# Fitting a minibinder to an acidic, loop-rich surface

How does a protein grip a surface made largely of carboxylates, hydroxyl groups and exposed backbone? Such groups are comfortable in water, and a binder that covers them has to replace the hydrogen bonds they give up. That is the problem at our site on a 2Fe-2S iron-sulfur cluster-binding protein from Micrococcales, where a few nonpolar side chains sit among glutamates, serines and threonines.

Here is the target, which may be one domain of the full protein: MPDTPFDVEFAASGTTVTVGADETILDAAERQGLPVISSCKTGTCGTCETPIVAGQADHRDSILTASEQETNETMMICVSRAAVGCPKLVLDR

And here is the starting minibinder, 94 residues long: SNYVVVRVGDTRFVFPGRPKSRKMLIRMIVRRIMQYLMNFEEVKRKAIEMEDPEELVEEIVDLIEESLKKKGITREEIREVLRELFEEYKEDNQ

This is the structural model for those sequences.
């Protein structure tokens, strides 16, 4: 399945962005000038881990355990996206 | 909007200050610091291979406790998180 766009609301900053099919949540946050933490952008370090306020992630990282991914409490915004059928995430940033 | 800052040597690590749970925050911190101070893939491999990884748990606790002490995170909280993570690494390996 090809990736599709979705919306992200950054709850702390009050900003909502659309994440395009060819970019990451991290890329979209950087494009909007939000203060985001530097990351490896490969999903292999935990620098981009971000708490999820609302929505379901499609977890693509190699850091969280299966149990952690299932609880859907945080996500690696450098690689992970909204799940199919979830058009919007709300994140604690 | 508050952040938790953990220092390890000259490096600063920044974490969300209002996590959904204390355990979630401690898991984030412990995982990130293990990745920084240790070979994370080797730690996972050892945790999977050892029937009783308590010696590895204590080694990691000894290594990171000082950095977390100022944040009120106790040795026992670190142990609990490590035991949970290690059990999950074993489960994921099946």
């Amino acid at each position: 399945m090809p990736d599709t766009p979705f919306d992200v609301e950054f709850a702390a900053s009050g900003t909502t962005v659309t994440v395009g099919a060819d970019e990451t949540i991290l890329d979209a946050a950087e494009r909007q000038g939000l203060p985001v933490i530097s990351s490896c952008k490969t999903g292999t370090c935990g620098t981009c881990e971000t708490p999820i306020v609302a929505g379901q992630a499609d977890h693509r990282d190699s850091i969280l355990t299966a149990s952690e991914q299932e609880t859907n409490e945080t996500m690696m915004i450098c690689v992970s996206r909204a799940a199919v059928g979830c058009p919007k995430l709300v994140l604690d940033r | 909007s508050n952040y938790v800052v953990v220092r390890v040597g000259d490096t600063r690590f920044v974490f969300p200050g209002r996590p959904k749970s204390r355990k979630m925050l401690i898991r984030m911190i412990v995982r990130r610091i293990m990745q920084y101070l240790m070979n994370f893939e080797e730690v996972k491999r050892k945790a999977i291979e050892m029937e009783d990884p308590e010696e590895l748990v204590e080694e990691i606790v000894d290594l990171i406790e000082e950095s977390l002490k100022k944040k009120g995170i106790t040795r026992e909280e670190i142990r609990e998180v490590l035991r949970e993570l290690f059990e999950e690494y074993k489960e994921d390996n099946q």

None of these binders has been made or tested, so every structure and every effect on binding is a prediction. A script chooses the mutations, and each variant is compared with the parent sequence, meaning the best design so far.

## The first helix and the target's glutamates

We begin with Pro16 to Asn, Arg31 to Trp and Lys44 to Tyr. In the binder, Pro16 on the second strand rests against target Pro51, and Lys44 on the second helix grazes target Ser62. Arg31, on the first helix, forms salt bridges with target Glu49 and Glu68 and leans on Ile63.

The variant scores far below the parent sequence and has no reliable docked position. Losing a positive charge between acidic side chains is a plausible cause, though the other mutations may contribute.

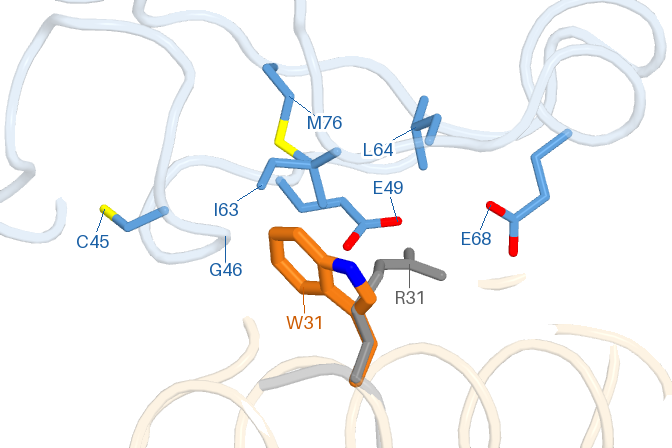
Arg31 to Trp, overlaid on the parent's pose, with the old side chain gray, the new one orange and target residues including Glu49, Ile63 and Glu68 blue. Throughout, dashed lines are the polar contacts of just the one model drawn; some don't hold up in repeat predictions, and the text doesn't count them.

Next come Arg27 to Gln, Lys44 to Glu and Tyr89 to Arg. Arg27, also on the first helix, pairs with target Glu68, Lys44 brushes target Ser62, and Tyr89 on the fourth helix lies against target Thr65. This combination is computed to be strongly unfavorable. No dependable complex emerges, perhaps partly because glutamine cannot offset the glutamate's charge.

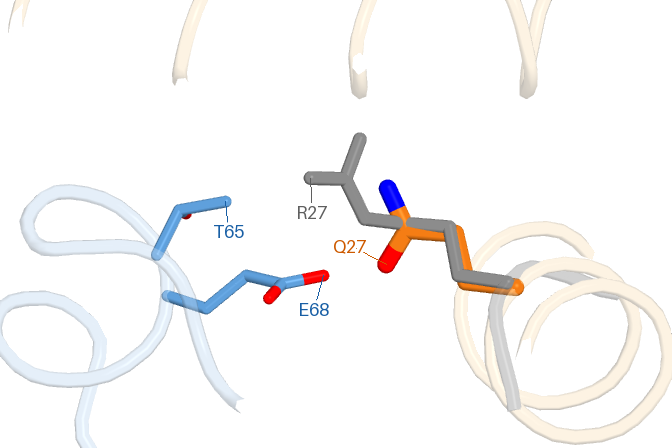
Arg27 to Gln, overlaid on the parent's pose near target Thr65 and Glu68.

Now take Met24 to Tyr with Arg31 to Tyr. Met24, on the first helix, sits against target Pro51, Glu73 and Thr74, while Arg31 bridges the glutamates. The variant underperforms badly in silico, again without a clear binding mode. Rigid, neutral rings probably make poor substitutes here, particularly for the arginine.

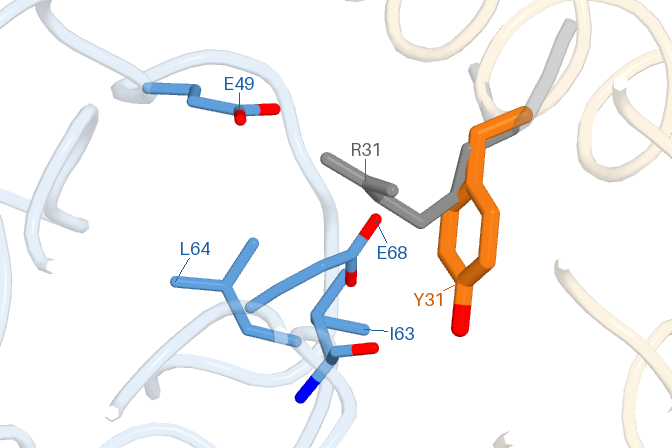
Arg31 to Tyr, overlaid on the parent's pose beside target Glu49, Ile63, Leu64 and Glu68.

## The strand and loop facing target Pro51

The next mutations are Pro16 to Thr, Pro19 to Met and Leu85 to Met. Pro16 contacts target Pro51, loop residue Pro19 has no regular partner, and Leu85 on the fourth helix just reaches target Thr65 and Glu68. This variant scores above the parent sequence and replaces it.

Thr16 now hydrogen-bonds to the backbone of target Asp92, Met19 settles on target Pro51 and Thr74, and Met85 stays marginal. Nearby, binder Ser21 gains a backbone hydrogen bond with target Glu73, while binder Lys20 loses its bond to target Ile52. A hydroxyl for exposed backbone and a flexible nonpolar chain for the proline both make chemical sense, but we cannot divide the credit.

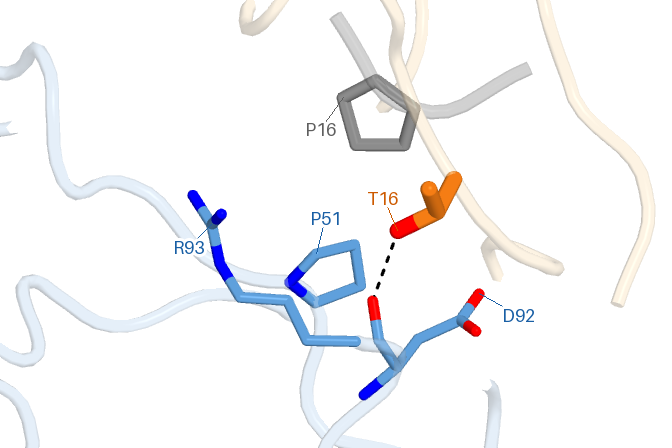
Pro16 to Thr, with target Pro51, Asp92 and Arg93.

On that new parent we have Lys20 to Val, Ser21 to Pro and Glu88 to Leu. Lys20 skims target Glu73, to which Ser21 bonds. Glu88, on the fourth helix, hydrogen-bonds to target Thr65 and touches Ser67, close to the like charge of Glu68. The result is expected to be a much weaker binder.

The binder shifts: Val20 takes over target Pro51 from Met19, Pro21 makes no lasting contact, and Leu88 meets target Ser67 and Glu68. Any relief from charge repulsion seems outweighed by lost hydrogen bonds and displaced packing.

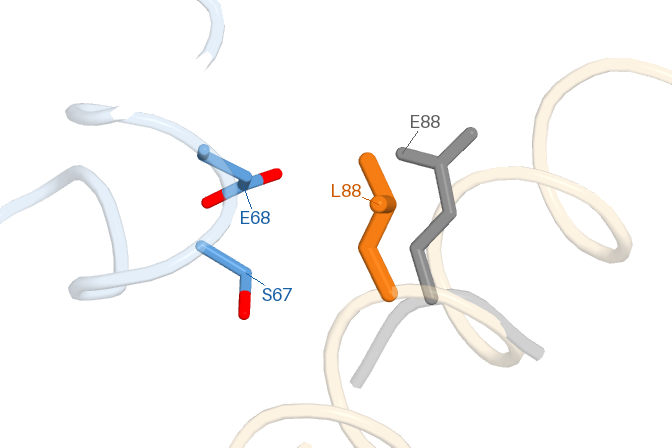
Glu88 to Leu near target Ser67 and Glu68, with the parent overlaid on the new pose.

## Along the face of the first helix

Consider Gly17 to His, Met28 to Asn and Lys44 to Leu. Loop residue Gly17 grazes target Asp92, Met28 covers target Glu49 and Pro51, and Lys44 in this parent bonds to the backbone of target Ser62. The variant scores far lower and cannot be placed with confidence. One suspect is the short, polar asparagine, which is unlikely to reproduce methionine's packing.

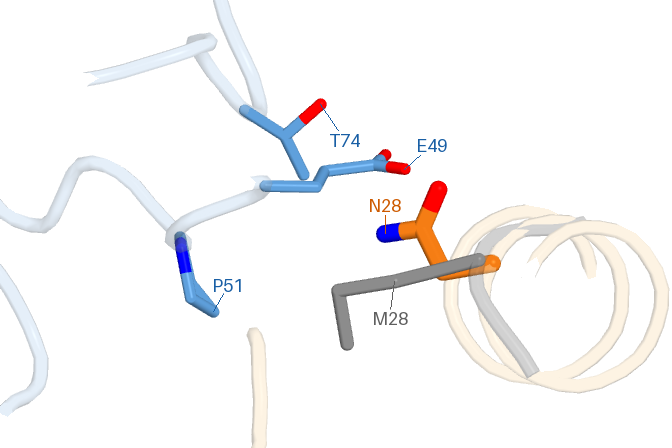
Met28 to Asn, overlaid on the parent's pose by target Glu49, Pro51 and Thr74.

Another variant combines Arg31 to Ala, Gln35 to His and Glu88 to Phe. The old residues provide, respectively, the salt bridges to target Glu49 and Glu68, a hydrogen bond to the backbone of Cys45, and the bond to Thr65. The change is computed to be highly unfavorable, with no trustworthy pose. Stripping polar partners from several parts of the site at once probably explains it.

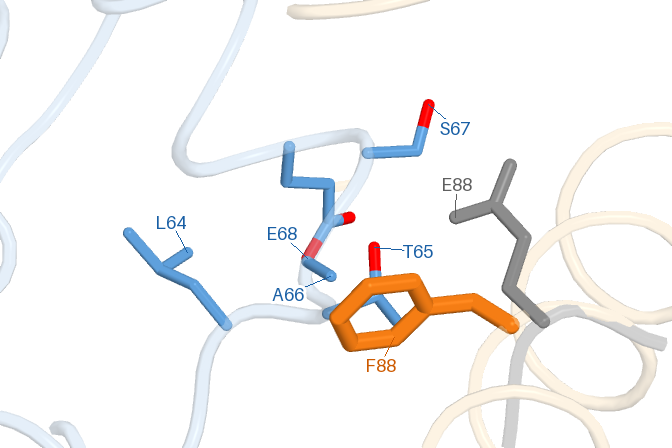
Glu88 to Phe, overlaid on the parent's pose along target Leu64 through Glu68.

What about Thr16 to Gly, Gln35 to Ile and Leu37 to His? Thr16 and Gln35 bond to the target backbone at Asp92 and Cys45, while Leu37 has no consistent contact. The variant scores about level with the parent sequence, which we keep.

Ile35 finds target Ile63, Gly16 hardly reaches target Asp92, and His37 stays clear. Binder Met19 also loses its packing, and Ser21 its hydrogen bond. Either these contacts matter little or the isoleucine compensates for them.

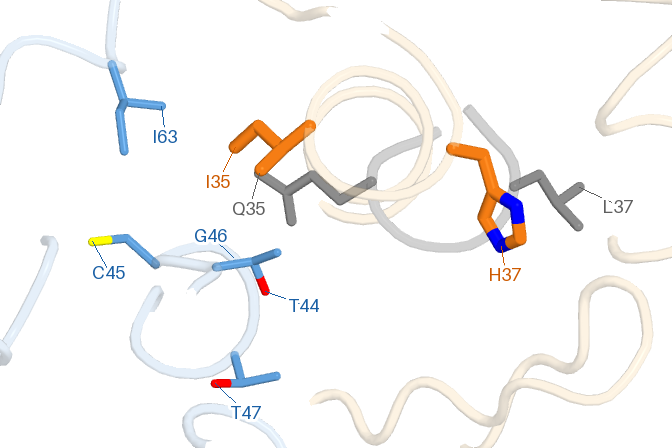
Gln35 to Ile and Leu37 to His, with target Thr44 through Thr47 and Ile63.

Gln35 to Ile returns, this time with Met24 to Gly. In the parent, Gln35 contacts target Cys45, and Met24 lies against target Glu68, Glu73 and Thr74. The pair outperforms the parent sequence in silico, and both mutations are carried forward.

Ile35 rests on target Gly46, while Gly24 only brushes target Glu73. Isoleucine may fit well against a glycine's exposed backbone, and removing methionine may leave the carboxylates better hydrated. Neither mutation is tried alone, so both ideas remain inferences.

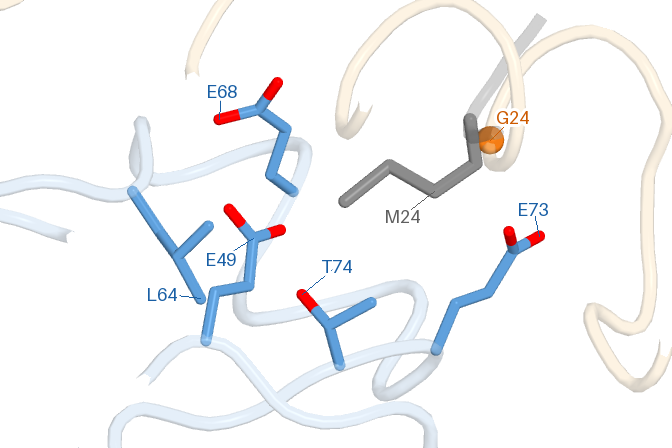
Met24 to Gly, with target residues including Glu68, Glu73 and Thr74.

## The second helix, the center and the outskirts

From here we try Asp10 to Gly and Asn39 to Asp in loops, with Glu84 to Ser in the fourth helix. None of these positions holds a steady contact with the target. The variant scores below its parent. The new residues make no regular contact either, and binder Arg32 even gains a bond to the backbone of target Gly46, so the contacts do not explain the decline.

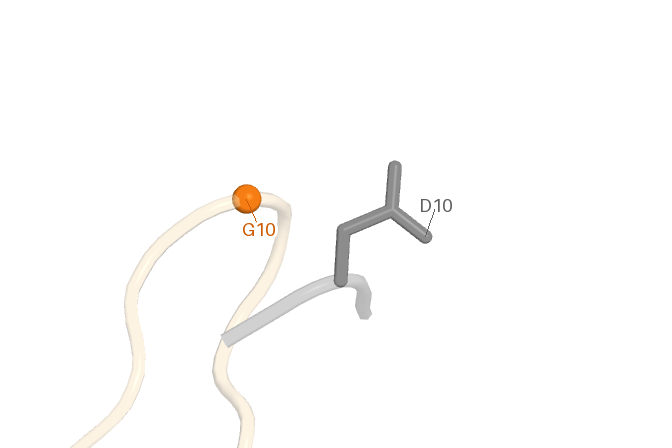
Asp10 to Gly, with no target residue near enough to draw.

Then come Gly17 to Lys, Phe40 to Leu and Lys44 to Arg. Phe40, on the second helix, leans on target Ile63, while Gly17 and Lys44 have no stable partners in this parent. We get what is expected to be a far weaker binder. None of the replacements engages the target, and the smaller leucine may simply fail to reach Ile63.

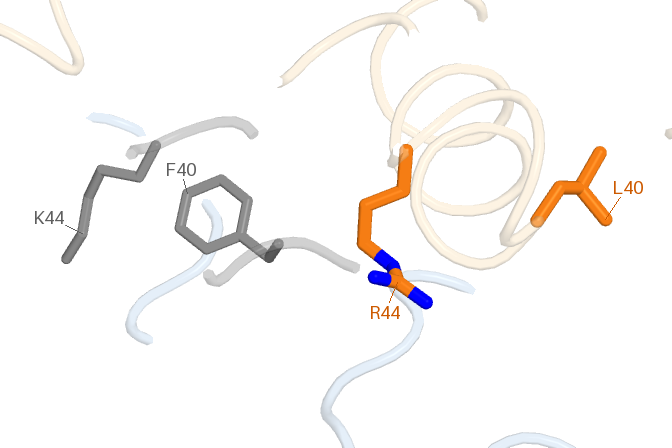
Phe40 to Leu and Lys44 to Arg, with the parent overlaid on the new pose and no target residue in drawing range.

Toward the center, we have Met19 to Val, Met28 to Asn and Arg31 to Ala. Both methionines touch target Pro51 and residues around it, and Arg31 pairs with target Glu49 and Glu68. The variant underperforms severely in silico and yields no convincing complex. Shortening these side chains probably removes nonpolar cover and charge pairing together.

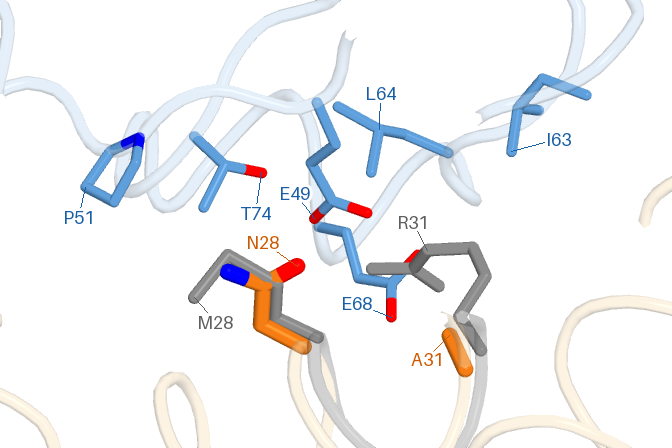
Arg31 to Ala and Met28 to Asn, overlaid on the parent's pose near target residues including Glu49, Pro51 and Glu68.

Asp52 to Asn and Glu87 to Leu alter a binder loop and the fourth helix, at positions without lasting target contacts. Together they are computed to be unfavorable. Neither new residue joins the interface, and small packing changes around target Thr65 to Ser67 offer no clear reason.

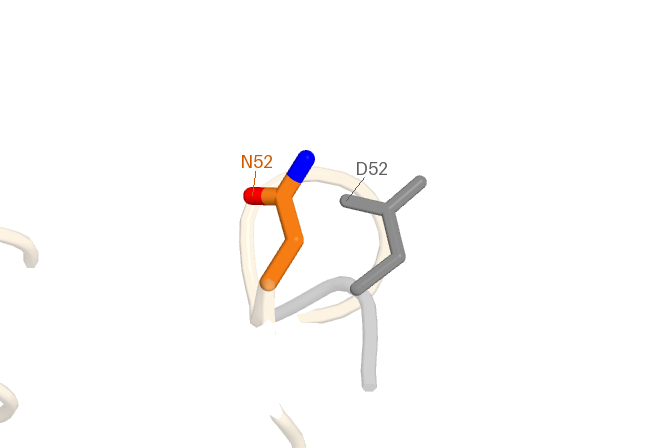
Asp52 to Asn, with the parent overlaid on the new pose and the target too distant to draw.

Now pair Lys44 to Arg with Glu80 to Arg, the latter on the fourth helix. Neither original residue has a steady hold on the target. This variant scores far below the parent sequence. Neither arginine finds a target partner, and binder Phe40 loses target Ile63, which hints at an indirect effect on the second helix.

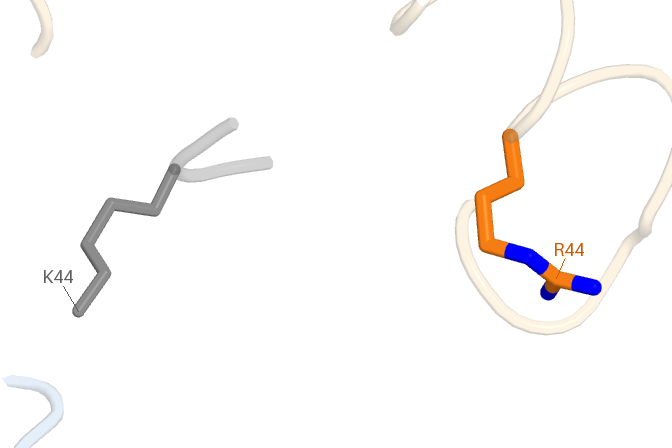
Lys44 to Arg, with the parent overlaid on the new pose and no target residue close enough to show.

Lys44 to Arg also appears alongside Lys69 to Arg, on the third helix. Both swaps preserve charge, and neither lysine regularly meets the target. The outcome is computed to be strongly unfavorable. Once more the arginines stay unengaged and Phe40 comes away from target Ile63, so the bulkier head of Arg44 may disturb how its helix sits.

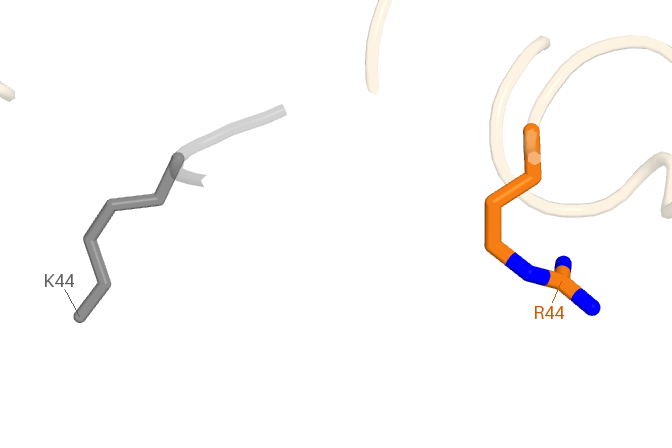
Lys44 to Arg in this variant's pose, with the parent overlaid and no target residue within drawing distance.

The following variant carries just Phe40 to Leu and Lys44 to Arg, changing the ring that touches target Ile63 and the unengaged lysine one turn away. It underperforms by a wide margin in silico, and neither new side chain holds the target.

So the earlier Gly17 to Lys is not needed for a large drop. Every variant with Arg44 lacks the contact between position 40 and target Ile63, although Arg44 is never tried by itself.

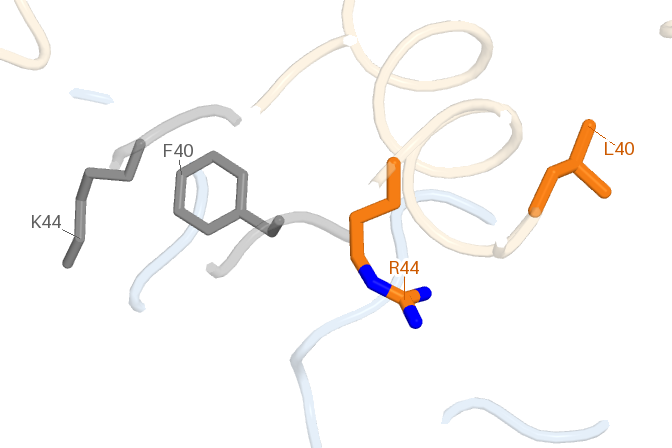
Phe40 to Leu and Lys44 to Arg in this variant's pose, with the parent overlaid and no target residue near enough to appear.

## The fourth helix and the polar rim

We turn to Arg18 to Asn, Glu88 to Asp and Tyr89 to His. Loop residue Arg18 forms a salt bridge with target Asp92, while Glu88 and Tyr89 both hold target Thr65. The variant is expected to be a much weaker binder.

Asn18 still hydrogen-bonds to target Asp92, but without the charge pairing. Asp88 scarcely reaches Thr65, and His89 loses it. Similar chemistry on a shorter side chain seems not to be enough.

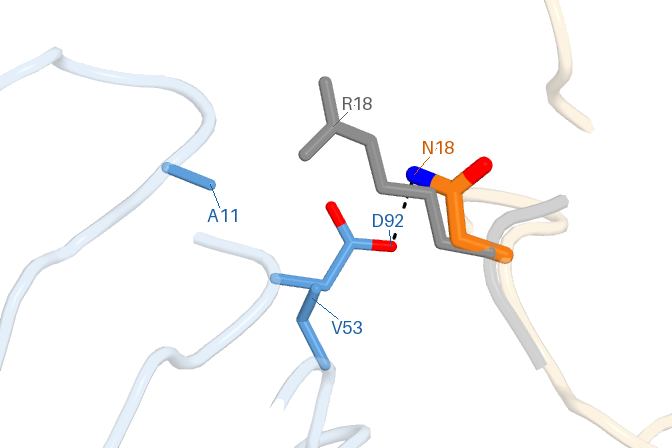
Arg18 to Asn, with target Ala11, Val53 and Asp92.

Take Arg32 to Asn together with the binder's own Asp92 to His. Arg32, on the first helix, lies against target Thr47. Binder Asp92, on the fourth, touches target Thr65 and bonds to the backbone of Ala66. This variant scores far below the parent sequence.

Asn32 gains hydrogen bonds to target Thr47 and Glu49, while His92 merely grazes Ala66. The lost backbone bond may matter more than the new bonds, which must compete with water.

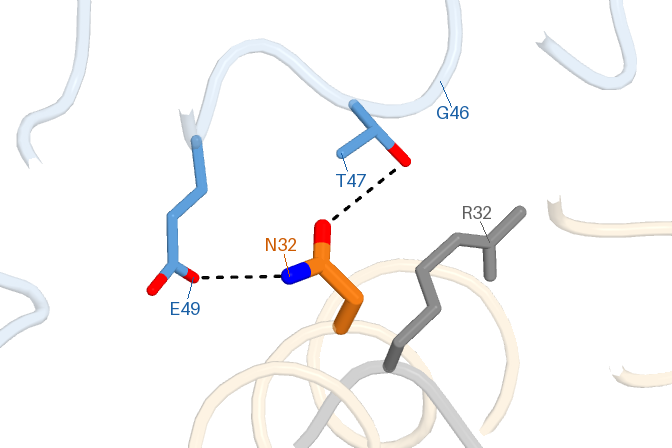
Arg32 to Asn, with target Gly46, Thr47 and Glu49.

## The whole interface

The best design overall carries Pro16 to Thr, Pro19 to Met, Met24 to Gly, Gln35 to Ile and Leu85 to Met. It scores far above the starting design, and its interface is predicted with confidence.

Its sequence is: SNYVVVRVGDTRFVFTGRMKSRKGLIRMIVRRIMIYLMNFEEVKRKAIEMEDPEELVEEIVDLIEESLKKKGITREEIREVLREMFEEYKEDNQ

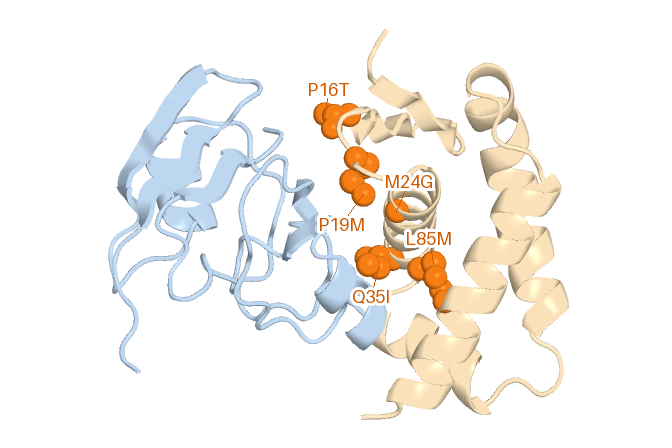
The final complex, with the target pale blue, the binder pale orange and side chains that differ from the start as orange spheres.

So what does this target want? Because the mutations come in groups, we read the answer from patterns. At the center, the predictions favor long, positive side chains facing carboxylates: binder Arg31 between target Glu49 and Glu68, and Arg27 beside Glu68. At the rim, Arg18 does the same for target Asp92.

Around those charges, they favor nonpolar packing, with Met19 and Met28 on target Pro51, Ile35 on target Gly46 and Phe40 on target Ile63. Binder position 24 can do without a side chain, at least alongside Ile35. The fourth helix appears to need full-length Glu88 and Tyr89 at target Thr65, plus its own Asp92 to accept a hydrogen bond from the backbone of target Ala66. Thr16 adds a polar contact that looks more dispensable.

The predictions disfavor variants that neutralize the central arginines, shorten the side chains reaching target Thr65, put asparagine at binder position 28, or carry arginine at position 44. Extra positive charge is no general remedy on this acidic surface: the favored designs place it where it meets a carboxylate and keep the neighboring packing intact.